The starting design is a 76-residue minibinder that lays its third helix against HisH, a subunit of imidazole glycerol phosphate synthase from Pseudothermotoga. All structures and binding effects described here come from prediction, not experiment.

Target sequence: MNVAIVSSMPGNVMNLYRALKGLEQSLNVELLEKPSQSSFDVIFLPGVGHFEEAMRRLGENEMDKFLLNQAEKSFIVGICLGMQILFEESEESVSSRSVRGLGLLEGKVTKLKAQVLPHVGWNQVRFQNDKFKDLDGRYFYFVHSYRVLCEESLVVATCEYEEEFPVVVMKDKVLGVQFHPEKSHAVGKAFLKRVLECASSQR

Starting binder: MTDAEIERRVQELLELHRQDPEALRPVMGELWPQAGQQPVNLRGVSEEDIESIILTTLENIQDIEDIRNGRPPRHQ

Backbone model:
Amino acid sequence: MNVAIVSSMPGNVMNLYRALKGLEQSLNVELLEKPSQSSFDVIFLPGVGHFEEAMRRLGENEMDKFLLNQAEKSFIVGICLGMQILFEESEESVSSRSVRGLGLLEGKVTKLKAQVLPHVGWNQVRFQNDKFKDLDGRYFYFVHSYRVLCEESLVVATCEYEEEFPVVVMKDKVLGVQFHPEKSHAVGKAFLKRVLECASSQR
Amino acid sequence: MTDAEIERRVQELLELHRQDPEALRPVMGELWPQAGQQPVNLRGVSEEDIESIILTTLENIQDIEDIRNGRPPRHQ
């Protein structure tokens, strides 16, 4: 299985790399700062920081166009900010104007409605999909101030932090996760394993 | 903290959890203030998940300490 990790924007790239190699040492994992002619079974998009800056950096190298083209061929996994940029737009901007995302998933990004932001720490996740059933009720590591708003049909898992919100979404070959599996130790590795199994079954 | 010190602290906090799952909450709140404010039901959490929670917390603290001393964070 050929795996790419996008490194064009800030993210927990090395934590993710180590977590994936720890699951399956034979995985061919490549870091991508710019578009590649290679074929990938799975492309991970880890991200931290601001939505608008992330989209700007992806645009500089035409990585945004590369990802849109790859979405028909490769299973794309967005993590934290990387999940959010899969959506059509975000309220997170320096200009107070909405910023366009990749638009691979229908919906938008808005500020989490909570008194204390960011949402930092371990919180319980409820999975609604049979492929992740053994992870239902487990605890994962969160650090974010924004959340996605999307149709129920996309939702694989939810979390509650003063409001209930989607934390895993999936449609076709696109999956988004709001928590950080690469910083969640054992349960995070179990989640990544299920994601790779999903990718294999949809090829 | 050294790797040996982290491991020893992990075992201490796991033992605290085994004796009284809710006794861990104030200790975790002192180490990671936002964790103590969350409505986490520590009684219903598996020991594997408790170990993961403790490890990430201590690693985050170690990264902060490394940055303060001009070293790169080792758990990023």

At one end of that helix, the binder's Glu48 and Asp49 form salt bridges with the target's Arg138. In the middle, Ser52, Ile53 and Thr56 rest on the target's Trp122. Further along, Thr56, Glu59 and Asn60 make hydrogen bonds to a target loop carrying Lys183 and His185. Outside the helix, the binder's Val40 and Val45 lie against the target's Tyr139, and Gln34 meets its Val120.

## Variant 1: Gln38→Leu

Gln38→Leu is predicted to be tolerated, performing about as well as the start. This binder loop residue only grazes the target's Asn123 and Tyr161, so there may be little to lose. The variant has no reliable pose, and the start remains the running best.

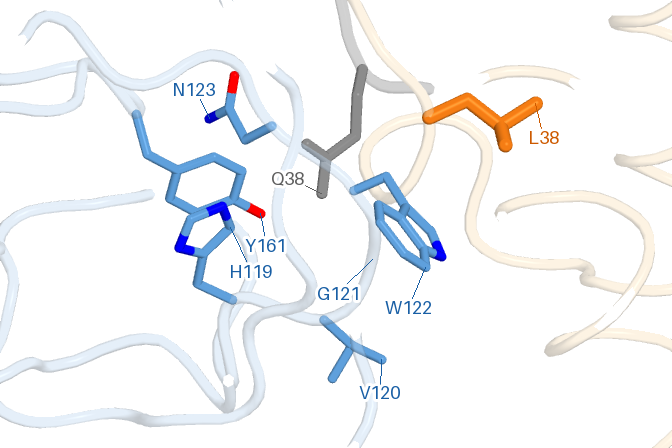
Gln38→Leu overlaid on the earlier pose near the target's Val120, Asn123 and Tyr161, with the old side chain gray, the new one orange and target residues blue. Throughout, dashed lines are the polar contacts of just the one model drawn; the description keeps to bonds found in a majority of the models.

## Variant 2: Pro26→Ala

Pro26→Ala is predicted to be highly advantageous and becomes the running best. Neither residue, in the binder's second helix, keeps contact with the target, but the pose shifts. The binder's Gln37 now lies on the target's Gly121, while Gln38 meets Tyr161 and forms a backbone-to-backbone hydrogen bond with Val120. Thr56 loses its bond to the target's Lys183 backbone. Alanine suits helices better than proline does, and may help indirectly by repositioning the following loop.

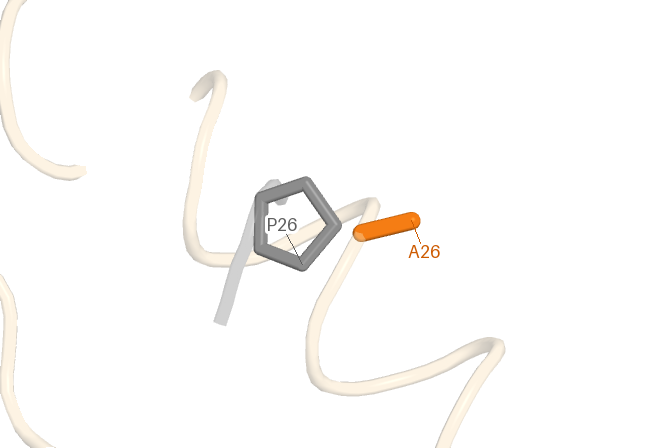
Pro26→Ala, with no target residue near enough to draw.

## Variant 3: Ser52→Asn

The prediction for Ser52→Asn is damaging. Both side chains sit against the target's Trp122 and His185. Elsewhere, the binder's Glu48 leaves the target's Ala186, and Gln38 picks up Val116. The larger amide may need some adjustment around it, though these contacts give no clear cause.

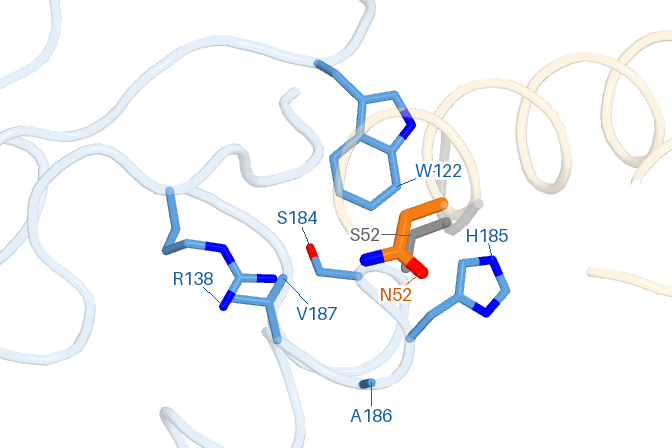
Ser52→Asn beside the target's Trp122, His185 and Ala186.

## Variant 4: Val40→Lys, Glu48→Phe, Asp49→Glu

Together, Val40→Lys, Glu48→Phe and Asp49→Glu are predicted to be severely damaging. No dependable pose emerges. Lysine brings charge to where valine met the target's Trp122 and Tyr139, phenylalanine cannot form a salt bridge with Arg138, and glutamate lengthens the other acid paired with that arginine. Any of these could contribute.

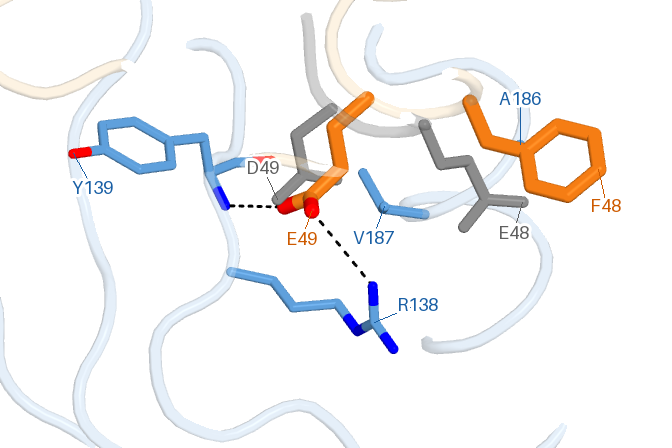
Asp49→Glu and Glu48→Phe near the target's Arg138, Tyr139 and Ala186.

## Variant 5: Ser52→Thr

Ser52→Thr adds just a methyl group, yet is predicted to be very damaging. The complex can no longer be modelled with confidence. Threonine branches right beside the backbone, a shape that may fit poorly in a helix pressed against the target's Trp122 and His185.

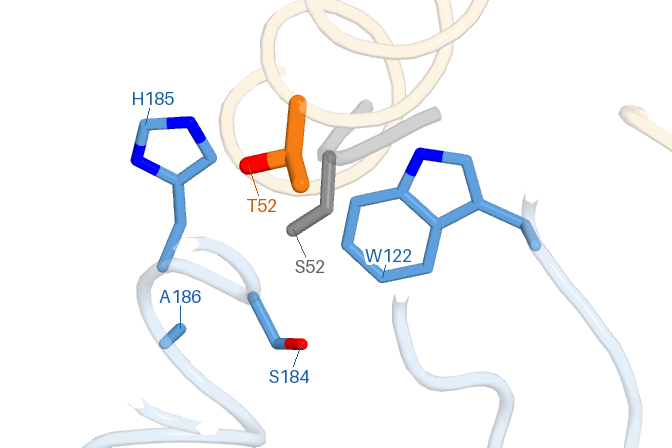
Ser52→Thr next to the target's Trp122 and His185.

## Variant 6: Gln38→Met

A strongly damaging effect is predicted for Gln38→Met. The backbone bond to the target's Val120 and the contact with Tyr161 disappear, and methionine only brushes Trp122. The binder's Asp49 also loses its hold on the target's Tyr139, despite new hydrogen bonds further along the helix. Leucine was tolerated here before the loop settled against Val120, so the side chain may matter mainly in supporting that arrangement.

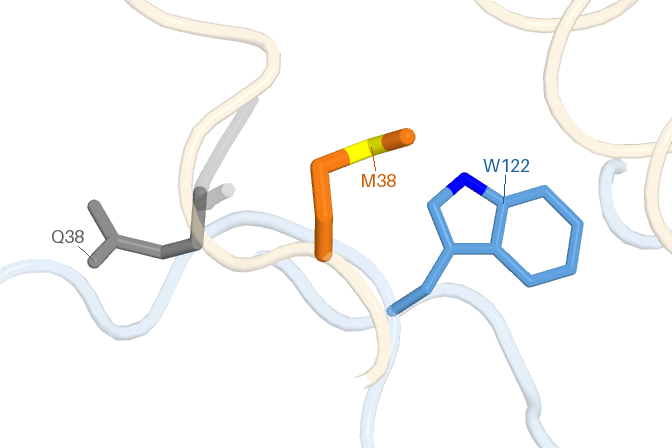
Gln38→Met near the target's Trp122, with the old binder overlaid on the new pose.

## Variant 7: Val40→Gly, Asp49→Ala, Ile53→Ser

The combination of Val40→Gly, Asp49→Ala and Ile53→Ser is predicted to be heavily damaging. Its placement on the target is uncertain. All three side chains shrink, removing nonpolar surface that covered the target's Trp122 and Tyr139 and an acid that paired with Arg138. Their separate costs are unknown.

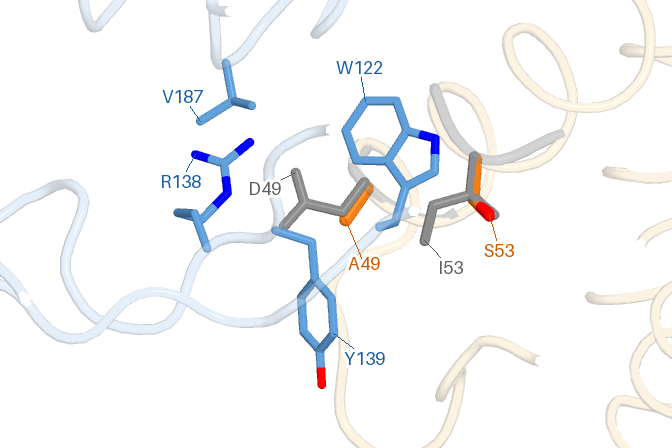
Asp49→Ala and Ile53→Ser overlaid on the earlier pose, by the target's Trp122, Arg138 and Tyr139.

## Variant 8: His75→Phe

His75→Phe is predicted to be advantageous and joins Ala26 in the running best. Histidine, in the binder's tail, hardly reaches the target's Asn15, whereas phenylalanine hydrogen-bonds to it through its own backbone. The ring makes no steady contact, so it may help by changing how the tail lies.

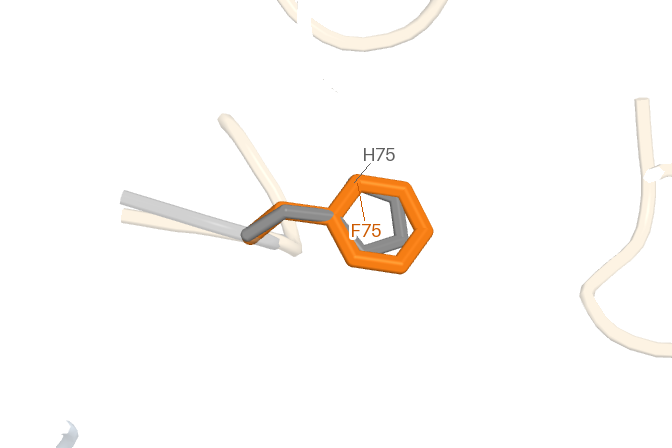
His75→Phe, with no target residue within drawing range.

## Variant 9: Gln37→Glu, Val40→Leu, Asp49→Val

With Gln37→Glu, Val40→Leu and Asp49→Val, the prediction is severely damaging. No trustworthy pose is found. Valine cannot reproduce aspartate's salt bridge to the target's Arg138 or its hydrogen bond to the Tyr139 backbone. That is a plausible cause, but so are the new charge by the target's Gly121 and the extra bulk by Trp122.

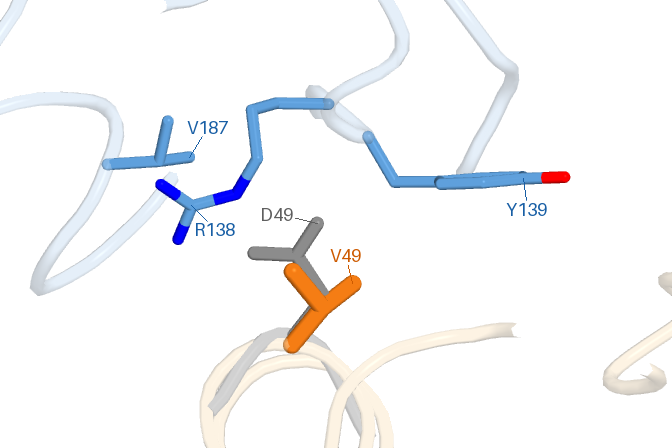
Asp49→Val overlaid on the earlier pose, facing the target's Arg138 and Tyr139.

## Variant 10: Asp49→Glu, Ser52→Asp, Leu55→Ile

Asp49→Glu, Ser52→Asp and Leu55→Ile are jointly predicted to be very damaging. The binding mode is unresolved. Glutamate keeps the charge facing the target's Arg138 but changes its reach, aspartate risks burying a charge against Trp122, and isoleucine reshapes the contact with His185. Even chemically modest swaps may add up along a closely fitted helix.

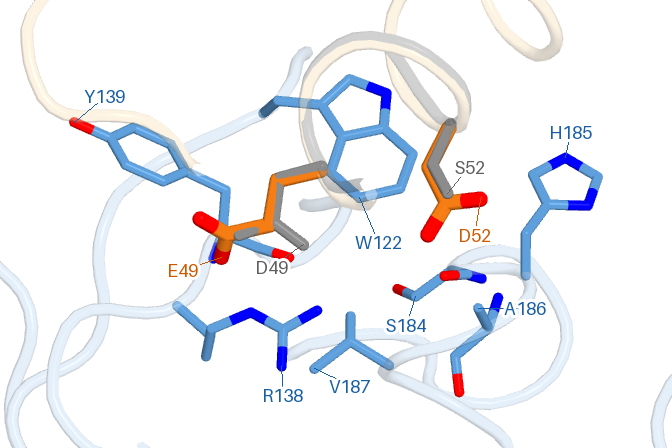
Ser52→Asp and Asp49→Glu overlaid on the earlier pose, near the target's Trp122, Arg138 and His185.

## Variant 11: Ala26→Pro, Glu51→Arg, Ser52→Asn

Combining Ala26→Pro, Glu51→Arg and Ser52→Asn is predicted to be strongly damaging. Binder positions 26 and 51 make no steady target contact before or after, and Asn52 stays on the target's Trp122 and His185. The pose shifts, however, and the binder loop loses contacts with the target's Val120, Gly121 and Trp122. This fits proline undoing the earlier gain, although Asn52 was also unfavorable alone.

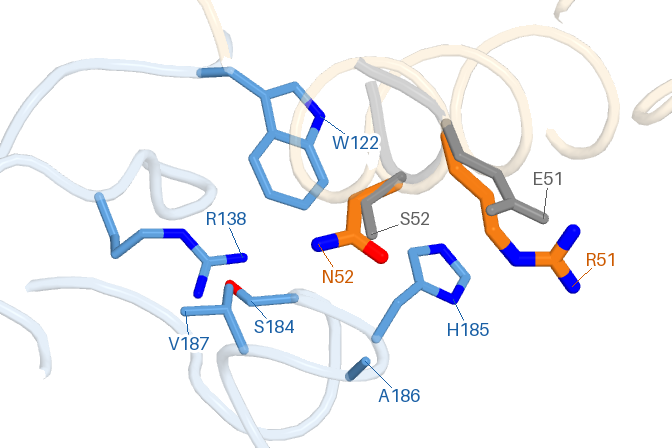
Ser52→Asn and Glu51→Arg, with the target's Trp122, Arg138 and His185.

## Variant 12: Gln38→Glu

Gln38→Glu is predicted to be highly damaging. Glutamate has nearly the shape of glutamine but carries a charge, and it keeps neither the backbone bond to the target's Val120 nor the contact with Tyr161. The binder shifts, pulling Gln37 off the target's Gly121 and costing Asp49 its bond to the Tyr139 backbone. As with methionine, new contacts elsewhere do not appear to compensate.

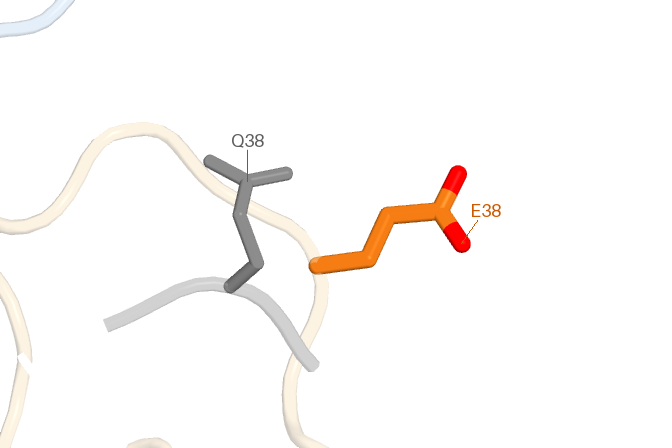
Gln38→Glu with the old binder overlaid on the new pose and no target residue close enough to show.

## Variant 13: Gln38→Glu, Leu55→Ile, Phe75→Arg

The set Gln38→Glu, Leu55→Ile and Phe75→Arg is predicted to be severely damaging. It yields no convincing pose. Glu38 could account for much of this, given its effect alone, so little can be concluded about isoleucine by the target's His185 or arginine by its Asn15.

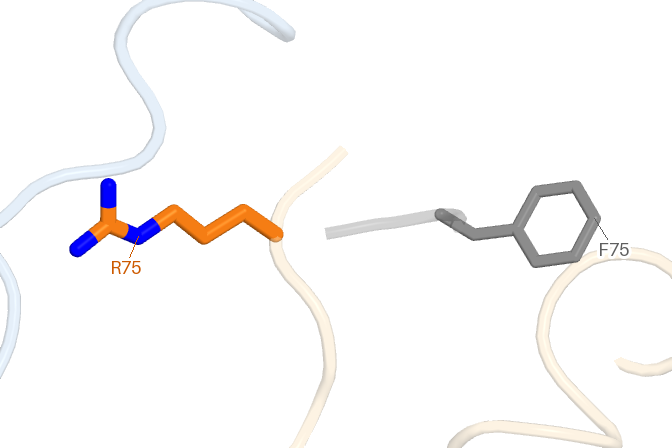
Phe75→Arg overlaid on the earlier pose, with no target residue in range.

## Variant 14: Ile53→Asn, Thr56→Ala, Asn60→Gln

Predictions mark Ile53→Asn, Thr56→Ala and Asn60→Gln together as very damaging. The binder has no well-defined placement. Asparagine puts a polar group against the target's Trp122. Alanine lacks threonine's hydroxyl for bonding to His185 and offers less surface to Trp122 and Tyr141, while glutamine may overreach the hydrogen bond to Tyr141.

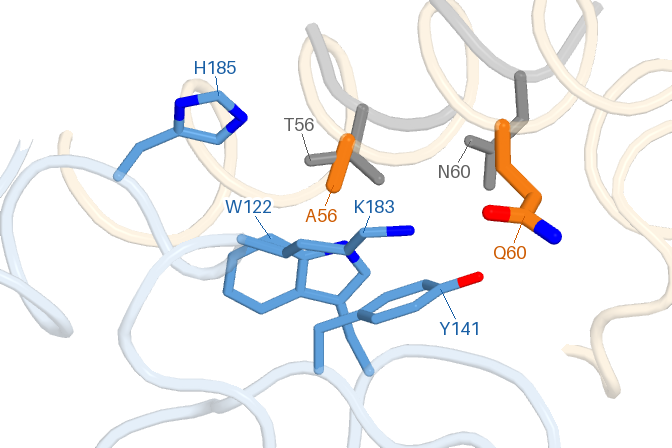
Thr56→Ala and Asn60→Gln among the target's Trp122, Tyr141, Lys183 and His185.

## Variant 15: Asn41→Asp

Asn41→Asp is predicted to be tolerated, with no real change, and is not carried forward. Both residues merely skim the target's Tyr139, so the added charge probably stays in solvent at the edge of the interface.

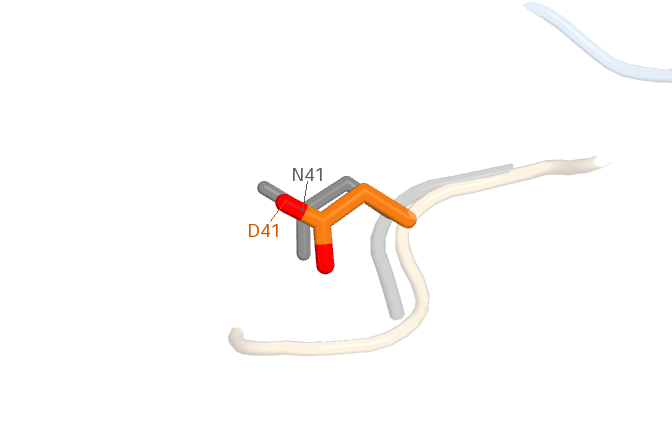
Asn41→Asp, with no target residue near enough to appear.

## Variant 16: Val45→Ile, Glu48→Gly, Ser52→Ala

A heavily damaging result is predicted for Val45→Ile, Glu48→Gly and Ser52→Ala. Ile45 still meets the target's Tyr139, and Ala52 its Trp122 and His185. Glycine, though, gives up the Arg138 salt bridge and the Ala186 contact, and the binder's Asp49 comes away from Tyr139. Losing an acid while loosening the helix is a likely explanation, although Gly48 is not tested alone.

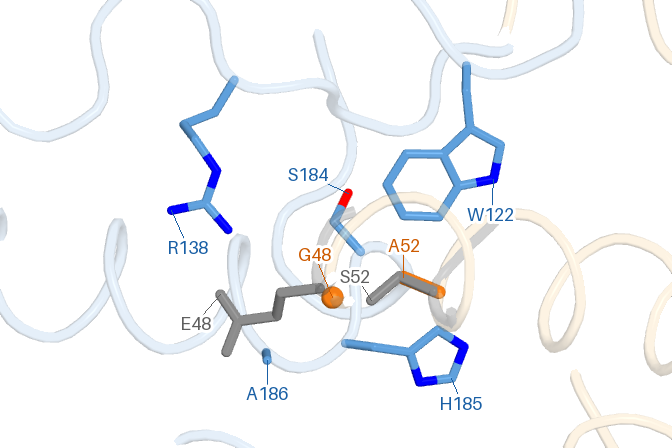
Ser52→Ala and Glu48→Gly near the target's Trp122, Arg138 and Ala186.

## Variant 17: Asp20→Gln, Ser52→Asn, Ile53→Met

Asp20→Gln, Ser52→Asn and Ile53→Met are predicted to be advantageous together, and all enter the running best. Position 20 stays off the interface. The flexible Met53 spans the target's Trp122 and Tyr139, where isoleucine reached only Trp122, and Asn52 adds a hydrogen bond to the Ala186 backbone. The binder's Thr56 and Asn60 bond to the target's Lys183, and Gln37 reaches Tyr141. Asn52 was unfavorable alone, so methionine may help it settle, but no single mutation can take the credit.

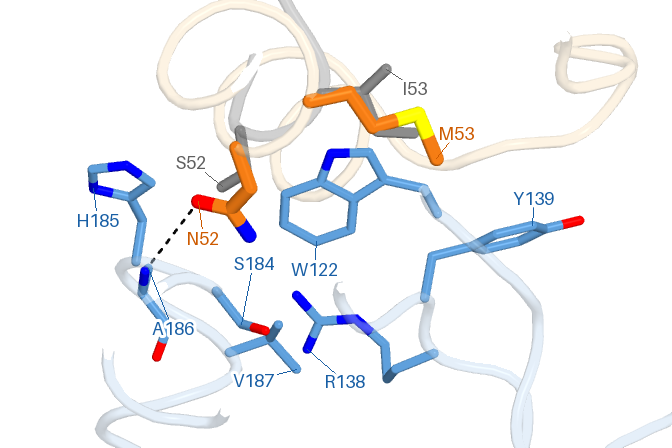
Ser52→Asn and Ile53→Met beside the target's Trp122, Tyr139, His185 and Ala186.

## Variant 18: Gly36→Glu, Glu48→Lys, Glu59→Asp

Gly36→Glu, Glu48→Lys and Glu59→Asp are predicted to be strongly damaging as a group. Asp59 keeps the hydrogen bond to the target's His185, but Lys48 loses the salt bridge with Arg138, which it would tend to repel. Glu36 loses glycine's faint contact with the target's Val120 and may restrict the loop. The pose shifts, detaching the binder's Gln37 and breaking Gln38's backbone bond, although Asp63 gains a salt bridge with the target's Lys183.

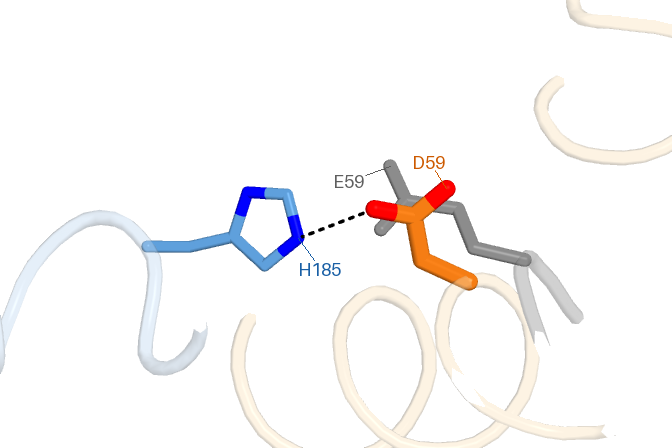
Glu59→Asp facing the target's His185.

## What this target wants

The best design overall is variant 17, which carries Asp20→Gln, Pro26→Ala, Ser52→Asn, Ile53→Met and His75→Phe. It is predicted to be far better than the start, with a confidently modelled interface.

Final binder: MTDAEIERRVQELLELHRQQPEALRAVMGELWPQAGQQPVNLRGVSEEDIENMILTTLENIQDIEDIRNGRPPRFQ

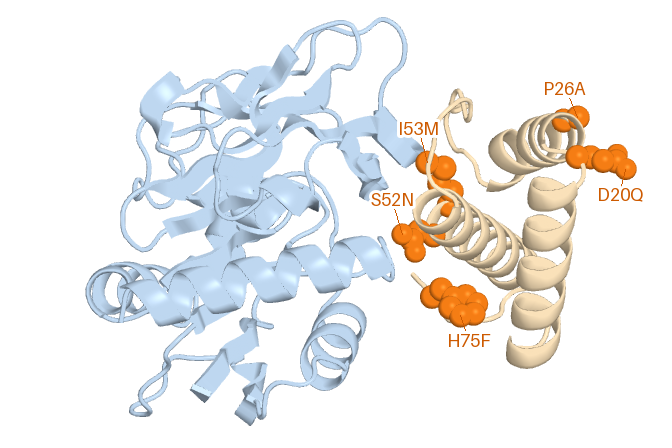
The final complex, with the target pale blue, the binder pale orange and side chains that differ from the start as orange spheres.

The predictions favor nonpolar side chains at binder positions 40, 45 and 53, covering the target's Trp122 and Tyr139, and the acids Glu48 and Asp49 facing its Arg138. Leu55 rests on the target's His185, while polar Thr56, Glu59 and Asn60 supply hydrogen bonds across Tyr141, Lys183 and His185. Most of these positions were changed only in groups, so their individual weights are uncertain.

Single mutations give firmer support to Ala26, to Phe75 and, once the loop lies along the target's Val120, to Gln38. At binder position 52, the predictions favor serine, or asparagine in the company of Met53 and Gln20. They argue against threonine at 52, methionine or glutamate at 38, proline at 26, and combinations that remove either acid or strip nonpolar cover from the target's aromatic rings.